# Reading an antibody interface on archaeal Rpo11

Target, the RNA polymerase subunit Rpo11 from Archaea: MELTIVNKTENEISIKVVGETHTLLNTLKTALLNNKHVEIASYDIKHTTISDPILFVRTDGADPIAIIKKAANEVIKECDEFIEIFTKKAKD

Starting antibody Fv, VH then VL: VH: QVQLVQSGAEVKKPGSSVKVSCKASGGTYRVLTSSWVRQAPGQGLEWMGGIRLVKGTTNYAQKFQGRVTITADESTSTAYMELSSLRSEDTAVYYCARIFVTISPNNIVYEVWGQGTLVTVSS VL: AIRMTQSPSSVSASVGDRVTITCRASQGVDEFVAWYQQKPGRAPKLLISTAHRLQSGVPSRFSGGGSGRGFTLTISSLQLEDFATYYCQQDDEDPETFGQGTKVEIK

This is the structural model for those sequences.
């Protein structure tokens, strides 16, 4: 996975994500949309066979980098919680 | 540059309600949020709640849940805060704080505060 | 609700002094802390957002730092116009909460 910042303003960021698919980007988008400072979170995968997805985030003035880092950490927490609960249930 | 003008000071009796307005003027912009913060005499700042206009969500501090209603009318560029069942401890200056983005190519985000509205609740 | 605790409660300093105000959150708030300046009889003014981002029109002598639970506001060379009360605020989760304030007095 490679990341390239395509565009960045005070409250917006666009990141090209190379080597990732719909699954990771959709998960990140969901976590971003749960953040109160996020006005818009989207990704776009062009229908051509060569395009990489672009993740776009617009905020209410909060730093979009801090917001993306928080969203990624929320995904990590969700995965850790699943592992803990599943481990308990698998003992049955 | 956007300015926020709040409605004038009010004197209220306990048990009544107050509705404070906050009108934006000047320039071209889109409003992102409208928040309300109060300050009792000699005290610090207390967040009451806010509305996020794009998401259409409204959140209140639990202390005010059931007594406060925050709304916005985008056609008049005005936000409102209504506080019911007033008590003497509700005597405070009520501020609106709003976040704007300019529509121009720069998309500059900035926060503006109104001048404050003194609400006095006398028993 | 997340409690924000400022220190000191007041500071008396001379023009040109370096002033540091600290703010501690009762739980982690990542970088989502803002700093406000309030002069008597006036509305608060936003100085710093997201712990470190200086707002437009705010003099460069103001800076912010920290993450997680500990945050600072620094005035590198105090000026007469900096006499005010300063508040930190977390805006990581609702209800947004303010610190109790730090009064900066010019000697």
């Amino acid at each position: 996975m490679e990341l390239t910042i395509v565009n960045k303003t005070e409250n917006e960021i666009s990141i090209k994500v190379v080597g990732e698919t719909h699954t990771l980007l959709n998960t990140l988008k969901t976590a971003l949309l749960n953040n109160k400072h996020v006005e818009i979170a989207s990704y776009d995968i062009k229908h051509t066979t060569i395009s990489d997805p672009i993740l776009f985030v617009r905020t209410d003035g909060a730093d979009p980098i801090a917001i993306i880092k928080k969203a990624a950490n929320e995904v990590i927490k969700e995965c850790d919680e699943f592992i803990e609960i599943f481990t308990k249930k698998a003992k049955d | 540059q956007v300015q926020l003008v709040q409605s004038g000071a009010e004197v209220k009796k306990p048990g009544s309600s107050v509705k404070v307005s906050c009108k934006a003027s000047g320039g071209t912009y889109r409003v992102l949020t409208s928040s309300w913060v109060r300050q009792a005499p000699g005290q610090g700042l207390e967040w009451m709640g806010g509305i996020r206009l794009v998401k259409g969500t409204t959140n209140y501090a639990q202390k005010f849940q059931g007594r406060v209603t925050i709304t916005a009318d985008e056609s008049t560029s005005t936000a409102y805060m209504e506080l019911s069942s007033l008590r003497s401890e509700d005597t405070a200056v009520y501020y609106c704080a709003r976040i704007f983005v300019t529509i121009s190519p720069n998309n500059i985000v900035y926060e503006v505060w109104g001048q404050g509205t003194l609400v006095t609740v006398s028993s | 609700a997340i409690r924000m605790t400022q220190s000191p409660s007041s500071v008396s300093a001379s023009v040109g002094d370096r002033v540091t105000i600290t703010c501690r959150a009762s739980q982690g708030v990542d970088e989502f802390v803002a700093w406000y300046q309030q002069k008597p009889g006036r509305a608060p003014k936003l100085l710093i957002s997201t712990a470190h981002r200086l707002q437009s029109g705010v003099p460069s002598r103001f800076s912010g730092g920290g993450s997680g639970r500990g945050f600072t506001l620094t005035i590198s060379s105090l000026q007469l116009e900096d006499f005010a009360t300063y508040y930190c605020q977390q805006d990581d989760e609702d209800p947004e909460t303010f610190g109790q304030g730090t009064k900066v007095e010019i000697k």

Residues are numbered sequentially along each chain. Every structure and outcome here is computed, not measured, so real experiments could disagree with the binding effects described.

The site combines target loops (Glu10, Asn11, Asn35 to Val38, Asp60 to Asp63), the helix residues Pro64 to Lys70, and the strand residues Glu12, Glu39 and Arg58. Its charge is patchy: Glu10, Glu12, Glu39, Asp60 and Asp63 are acidic, while Lys36, Arg58, Lys69 and Lys70 are basic. VL lies mostly over the helix and the neighboring loops, and VH over Lys36, Asp60 and the strand side. Each mutant below is compared with the template, the best design so far.

## 1. VH Thr33; VL Ser49, Arg53 and Asp91

The first mutant carries VH Thr33 to Asp, VL Ser49 to Ala, VL Arg53 to Pro and VL Asp91 to Ala. In the template, Arg53 hydrogen-bonds to the backbone of target Glu10 and Gly61 and packs against Glu10 and Asp63. Asp91 uses its own backbone to bond Lys36 and His37. Thr33 has no steady contact, and Ser49 only grazes Gly61. What happens to computed binding?

It goes down sharply, and the template stays. The model no longer settles on a reliable placement, so there are no new contacts to read. Losing the long, charged Arg53 beside two acids probably hurts, but the four mutations are not separated.

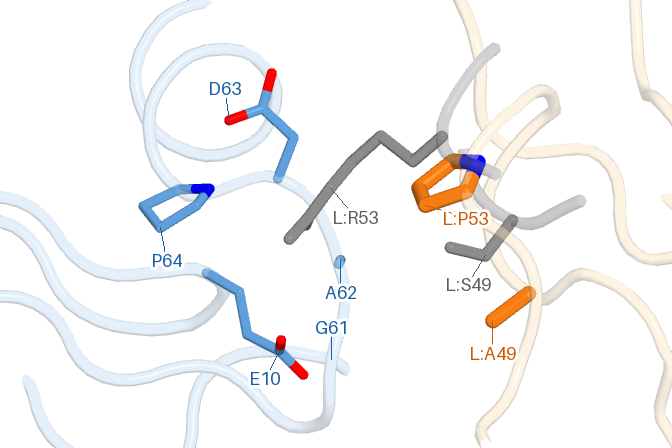
VL Arg53 to Pro and Ser49 to Ala near target Glu10, Gly61 and Asp63; old side chains are gray, new ones orange and target residues blue. In every panel, a dashed line is a polar contact in that particular model; some don't hold up in repeat predictions, and the text doesn't count them.

## 2. VH Leu32; VL Asp30 and Phe32

Now VH Leu32 becomes Ile, VL Asp30 becomes Asn and VL Phe32 becomes Asp. Leu32 packs on target Asp60. Asp30 forms a salt bridge with Lys70, and Phe32 lies against His37, Ala66, Ile67 and Lys70. Can this site take the exchange?

Computed binding drops by a large margin, and the template is kept. Again no placement is trustworthy. A likely reason is that Asp32 is too small and polar to replace an aromatic ring against Ala66 and Ile67, though the other two mutations may contribute.

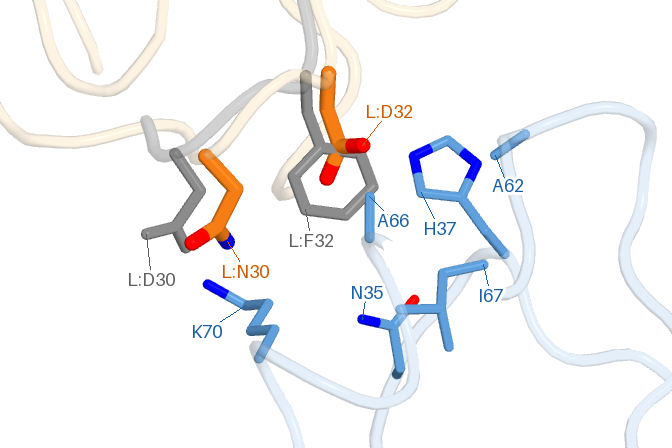
VL Phe32 to Asp and Asp30 to Asn, laid onto the earlier pose, near target His37, Ala66, Ile67 and Lys70.

## 3. VH Val31, Val54 and Asn107

This mutant has VH Val31 to Pro, Val54 to Phe and Asn107 to Arg. Val31 has no steady contact, Val54 just reaches target Glu39, and Asn107 lightly touches Asn11 and Glu12. Does filling these positions differently matter?

Computed binding goes up, and all three mutations enter the template. Phe54 now packs on His37, Val38, Glu39 and Asp60, while Arg107 forms a salt bridge with Glu39, despite sitting near the like-charged Arg58. VH Arg52 gives up its salt bridge with Asp60 and its bond to the Lys36 backbone. The larger ring and the new positive charge plausibly outweigh that loss; their shares are unknown.

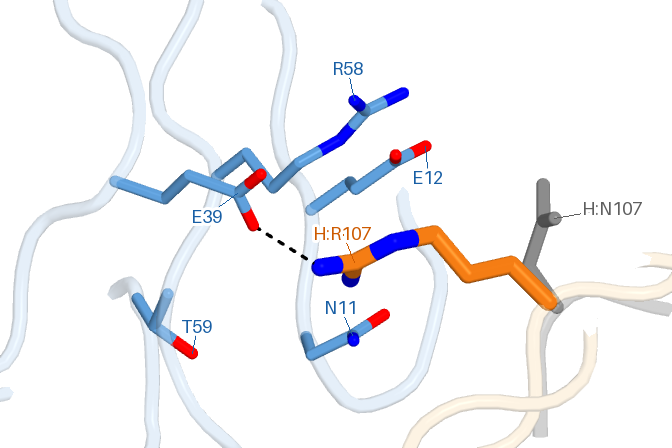
VH Asn107 to Arg near target Asn11, Glu12, Glu39 and Arg58.

## 4. VH Thr33 and VL Glu93

Here VH Thr33 becomes Ser and VL Glu93 becomes Lys. Each old residue makes only a marginal contact, Thr33 with target Asp60 and Glu93 with Lys36. Which way does the prediction move?

Up: computed binding improves, and both mutations are carried forward. Yet Ser33 has no steady contact, and Lys93 sits near Lys70, a like charge that should not help by itself. The contacts do not explain this gain.

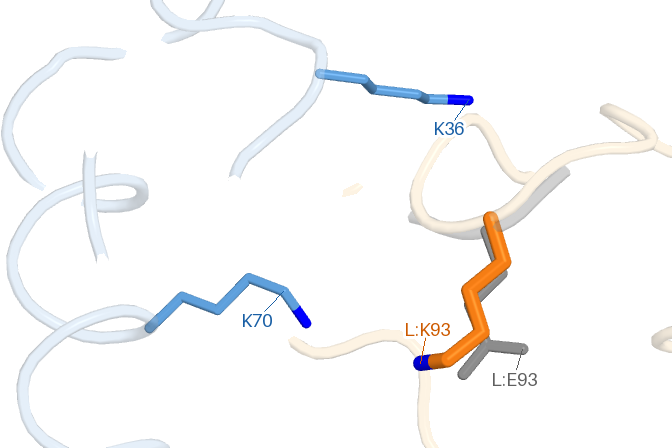
VL Glu93 to Lys near target Lys36 and Lys70.

## 5. VH Ile103 and Tyr110

Both mutations fall in the long third loop of VH: Ile103 to Asp and Tyr110 to Arg. Neither old residue steadily touches the target. Are such positions free to change?

Not in this combination. Computed binding goes down heavily, the antibody is modelled in a different pose, and the template stands. Asp103 and Arg110 also lack steady contacts, so the interface offers no direct reason.

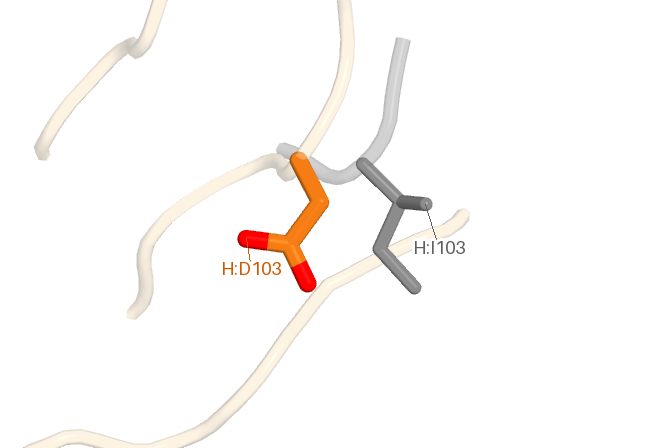
VH Ile103 to Asp, with the old binder laid onto the new pose; no target residue is close enough to be drawn.

## 6. VH Arg30, Leu32, Phe54 and Ile99

Four VH mutations come together: Arg30 to Ala, Leu32 to Ile, Phe54 to Ile and Ile99 to Pro. Arg30 forms a salt bridge with target Glu39, Leu32 packs on Asp60, Phe54 covers His37, Val38, Glu39 and Asp60, and Ile99 brushes Asp60. How much of this can be traded?

Too much is traded here: computed binding falls steeply, no dependable pose emerges, and the template is unchanged. Ala30 cannot carry the charge that pairs with Glu39, and Ile54 lacks an aromatic ring. Either loss may matter, but the mutant cannot rank them.

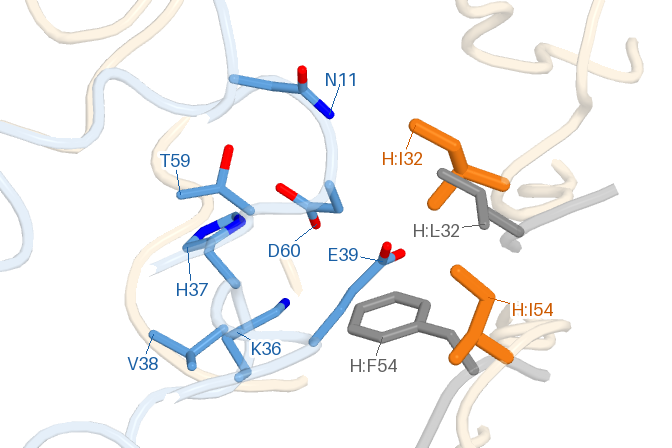
VH Phe54 to Ile and Leu32 to Ile near target His37, Val38, Glu39 and Asp60.

## 7. VH Thr58, Ile103 and Tyr110

Ile103 to Asp and Tyr110 to Arg return, this time with VH Thr58 to Ile. None of the three old residues has a steady target contact. Does the added mutation change the result?

The outcome is again a large fall in computed binding with a different pose, and the template remains. The new residues make no steady contacts either, so the cause cannot be read from the interface.

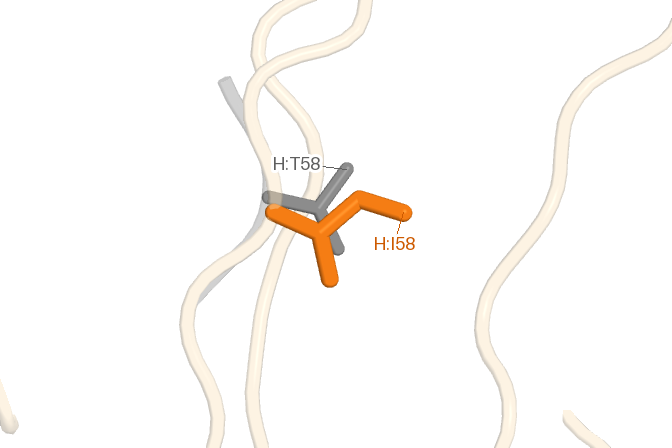
VH Thr58 to Ile, with the old binder laid onto the new pose; no target residue is close enough to be drawn.

## 8. VH Phe54; VL Asp92 and Lys93

These mutations look conservative: VH Phe54 to Leu, VL Asp92 to Glu and VL Lys93 to Arg. Phe54 packs on target His37, Val38, Glu39 and Asp60, Asp92 forms a salt bridge with Lys70, and Lys93 sits near that same lysine. Is similar chemistry enough?

Computed binding goes far down, so nothing is carried forward. Leu54 keeps only Glu39, whereas Glu92 still pairs with Lys70 and Arg93 merely skims Lys36. VH Lys55 also stops packing on Lys36, and the backbone bond from VL Asp91 to Lys36 disappears. The smaller, nonaromatic Leu54 probably covers too little, though the other mutations may share the blame.

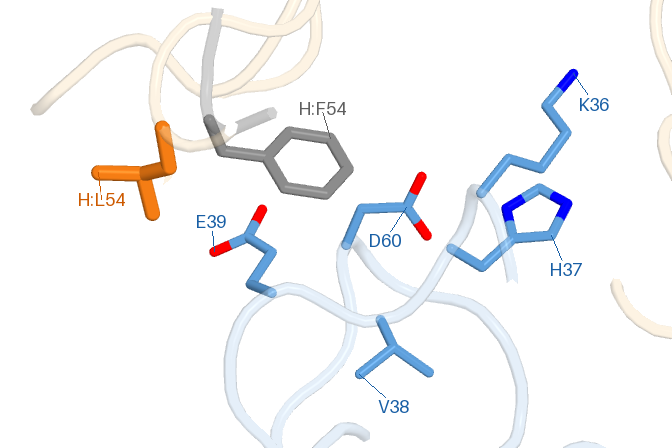
VH Phe54 to Leu near target His37, Val38, Glu39 and Asp60.

## 9. VH Lys55 and VL Asp92

VH Lys55 becomes Arg and VL Asp92 becomes Leu. Lys55 hydrogen-bonds to the backbone of target Leu33, Asn35 and Val38 and packs on Lys36; Asp92 forms a salt bridge with Lys70. Will one kept charge and one lost charge balance?

They do not: the prediction is much weaker binding, in a different pose, and the template holds. Arg55 now pairs with Glu78, away from the original site, and Leu92 hardly meets Lys70. Leu92 cannot form the old salt bridge, which may help explain the shift.

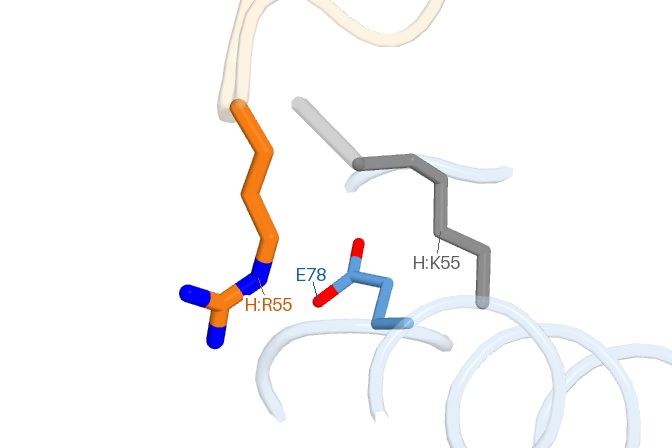
VH Lys55 to Arg near target Glu78, with the old binder laid onto the new pose.

## 10. VL Phe32, Thr50, Arg53 and Asp94

All four mutations are in VL: Phe32 to Ser, Thr50 to Val, Arg53 to Gln and Asp94 to Glu. Phe32 packs on target His37, Ala66, Ile67 and Lys70. Thr50 bonds to the Asp63 backbone, Arg53 engages Glu10 and Asp63, and Asp94 forms a salt bridge with Lys36. What does the model make of the set?

A large loss in computed binding, without a reliable pose; the template is retained. Ser32 is small, Val50 cannot hydrogen-bond through its side chain, and Gln53 is uncharged. Any of these could contribute.

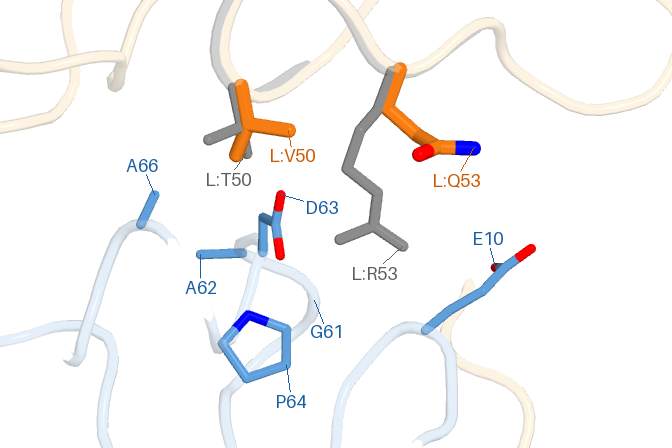
VL Arg53 to Gln and Thr50 to Val, laid onto the earlier pose, near target Glu10, Gly61 and Asp63.

## 11. VH Arg52 and Arg107; VL Asp91

The mutations are VH Arg52 to Asn, VH Arg107 to Gln and VL Asp91 to Thr. Arg52 packs on target Lys36 despite the like charge. Arg107 bonds to Asn11, forms a salt bridge with Glu39 and packs on Arg58, while the Asp91 backbone bonds to Lys36 and His37. Can polar, uncharged side chains stand in?

Computed binding sinks far below the template, which stays in place. The pose shifts, and none of the three new residues keeps a steady contact. Gln107 lacks the charge to pair with Glu39, a probable but not isolated part of the loss.

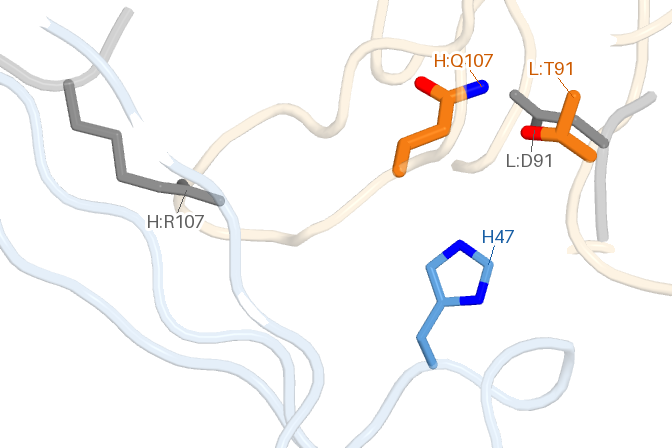
VH Arg107 to Gln and VL Asp91 to Thr, with the old binder laid onto the new pose, near target His47.

## 12. VH Ser34, Thr58, Ile103 and Tyr110

The three mutations of mutant 7 reappear, Thr58 to Ile, Ile103 to Asp and Tyr110 to Arg, joined by VH Ser34 to Ala. No old residue in the set steadily touches the target. Does Ala34 alter the picture?

It does: computed binding goes up, and all four mutations join the template. None gains a steady contact. Since Ala34 is the only mutation separating this set from mutant 7, it appears to make the others tolerable, but the contacts do not show how.

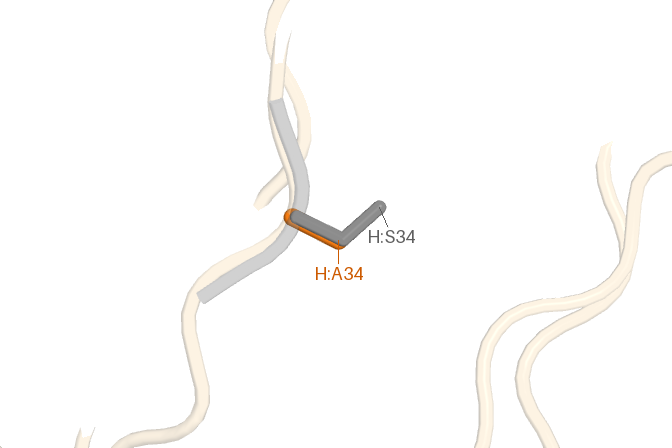
VH Ser34 to Ala; no target residue is close enough to be drawn.

## 13. VH Arg30 and VL Thr50

VH Arg30 becomes Tyr and VL Thr50 becomes Ala. Arg30 forms a salt bridge with target Glu39, near Arg58; Thr50 hydrogen-bonds to the Asp63 backbone and packs on that residue. Are these two contacts expendable?

The prediction says no, with a large drop in computed binding and a different pose, so the template persists. Tyr30 has no steady contact and Ala50 packs on Ala62 instead. Neither new side chain can replace the lost polar interaction, a likely factor.

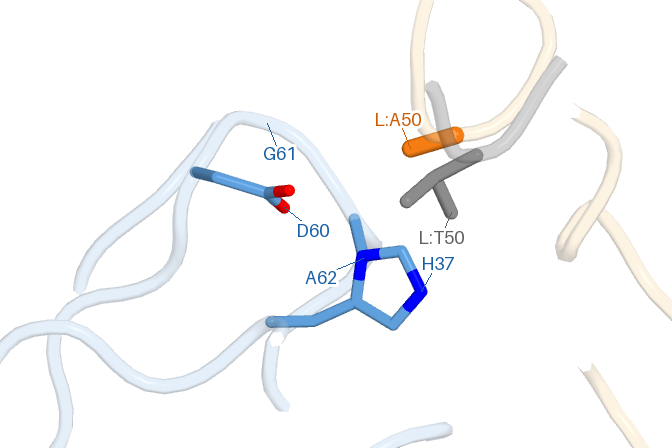
VL Thr50 to Ala near target His37, Asp60, Gly61 and Ala62, with the old binder laid onto the new pose.

## 14. VH Asn106 and Arg107; VL Glu96

This mutant combines VH Asn106 to Asp, VH Arg107 to Asn and VL Glu96 to Tyr. Asn106 has no steady contact. Arg107 now forms its salt bridge with target Glu12 and packs on Arg58, and Glu96 forms one with Lys36. Would shorter and aromatic replacements serve?

Computed binding goes down greatly, leaving the template as it was. Asn107 only grazes Asn11, Glu12 and Arg58, Tyr96 packs on Lys36 without a salt bridge, and VL Asp94 loses its own salt bridge with Lys36. The loss of charge pairing on both chains is a reasonable explanation.

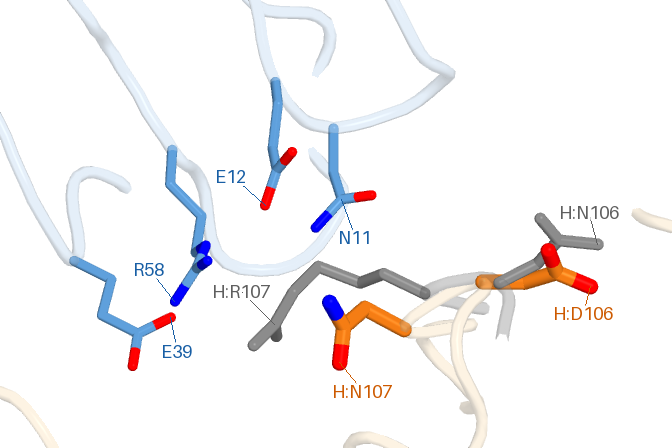
VH Arg107 to Asn and Asn106 to Asp near target Asn11, Glu12, Glu39 and Arg58.

## 15. VH Phe54 and Arg107; VL Lys93 and Glu96

VH Phe54 to Val and Arg107 to Asn are paired with VL Lys93 to Glu and Glu96 to Tyr. Phe54 packs on target His37, Val38, Glu39 and Asp60. Arg107 pairs with Glu12, Lys93 lies near Lys70, and Glu96 pairs with Lys36. What remains after the exchange?

Little of the predicted advantage: computed binding falls a long way, and the template is kept. Val54 and Asn107 make only slight contacts, Glu93 brushes Lys36, and Tyr96 packs there. VH Arg30 also loses its salt bridge with Glu39, although Arg52 regains a bond to the Lys36 backbone. Smaller side chains and fewer charge pairs probably weaken the fit together.

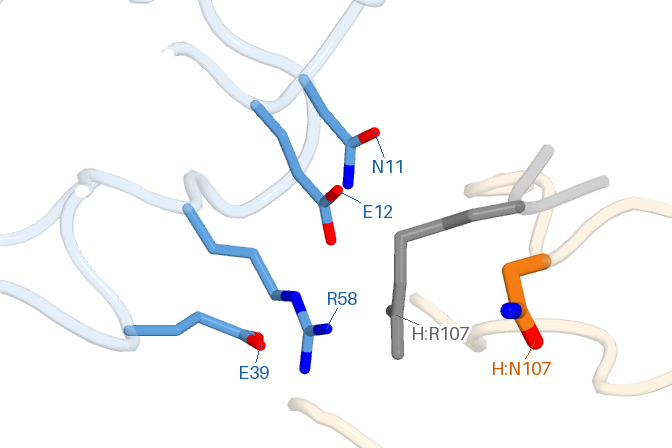
VH Arg107 to Asn near target Asn11, Glu12, Glu39 and Arg58.

## The final design

The best design is mutant 12, which holds the mutations gained in mutants 3, 4 and 12. Its computed binding is far above that of the start.

Final antibody Fv, VH then VL: VH: QVQLVQSGAEVKKPGSSVKVSCKASGGTYRPLSASWVRQAPGQGLEWMGGIRLFKGTINYAQKFQGRVTITADESTSTAYMELSSLRSEDTAVYYCARIFVTDSPNRIVREVWGQGTLVTVSS VL: AIRMTQSPSSVSASVGDRVTITCRASQGVDEFVAWYQQKPGRAPKLLISTAHRLQSGVPSRFSGGGSGRGFTLTISSLQLEDFATYYCQQDDKDPETFGQGTKVEIK

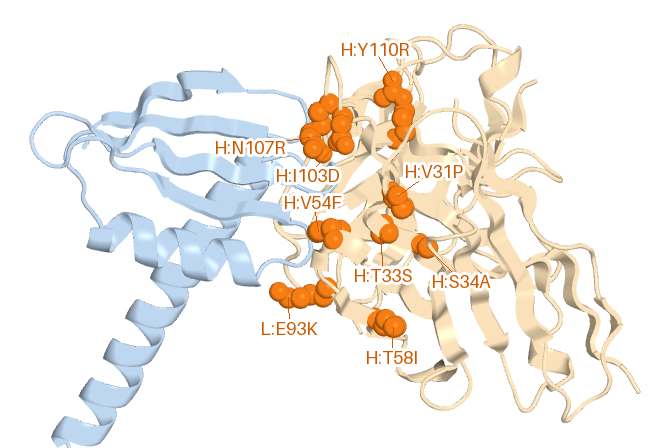
The whole final complex, with the target pale blue, the binder pale orange and the side chains that differ from the start shown as orange spheres.

## What this target wants from a binder

The predictions favor matching each charged patch with its opposite. Positive side chains at VH 30 and 107 and VL 53 suit Glu39, Glu12 and Glu10; every uncharged replacement tried there comes with a large loss. Negative side chains at VL 30, 92, 94 and 96 suit Lys70 and Lys36. Charge alone may not suffice, because Glu at VL 92 or 94 also appears only in losing mutants.

Between these patches, the predictions favor aromatic rings: VH Phe54 over His37 and Val38, and VL Phe32 over His37, Ala66 and Ile67. Leu, Ile and Val at VH 54, and Asp and Ser at VL 32, all accompany large losses. VH Lys55 and VL Thr50 are best kept for their bonds to the target backbone, and VL Asp91 for its place against Lys36 and His37.

All these losses come from combined mutations, so no single position is proven decisive. VL Glu31 and His52 and VH Val109 also make contacts but are never varied. Finally, residues away from the target deserve caution: VH Ile103 to Asp and Tyr110 to Arg are favored only alongside Ser34 to Ala and Thr58 to Ile, for reasons the contacts do not reveal.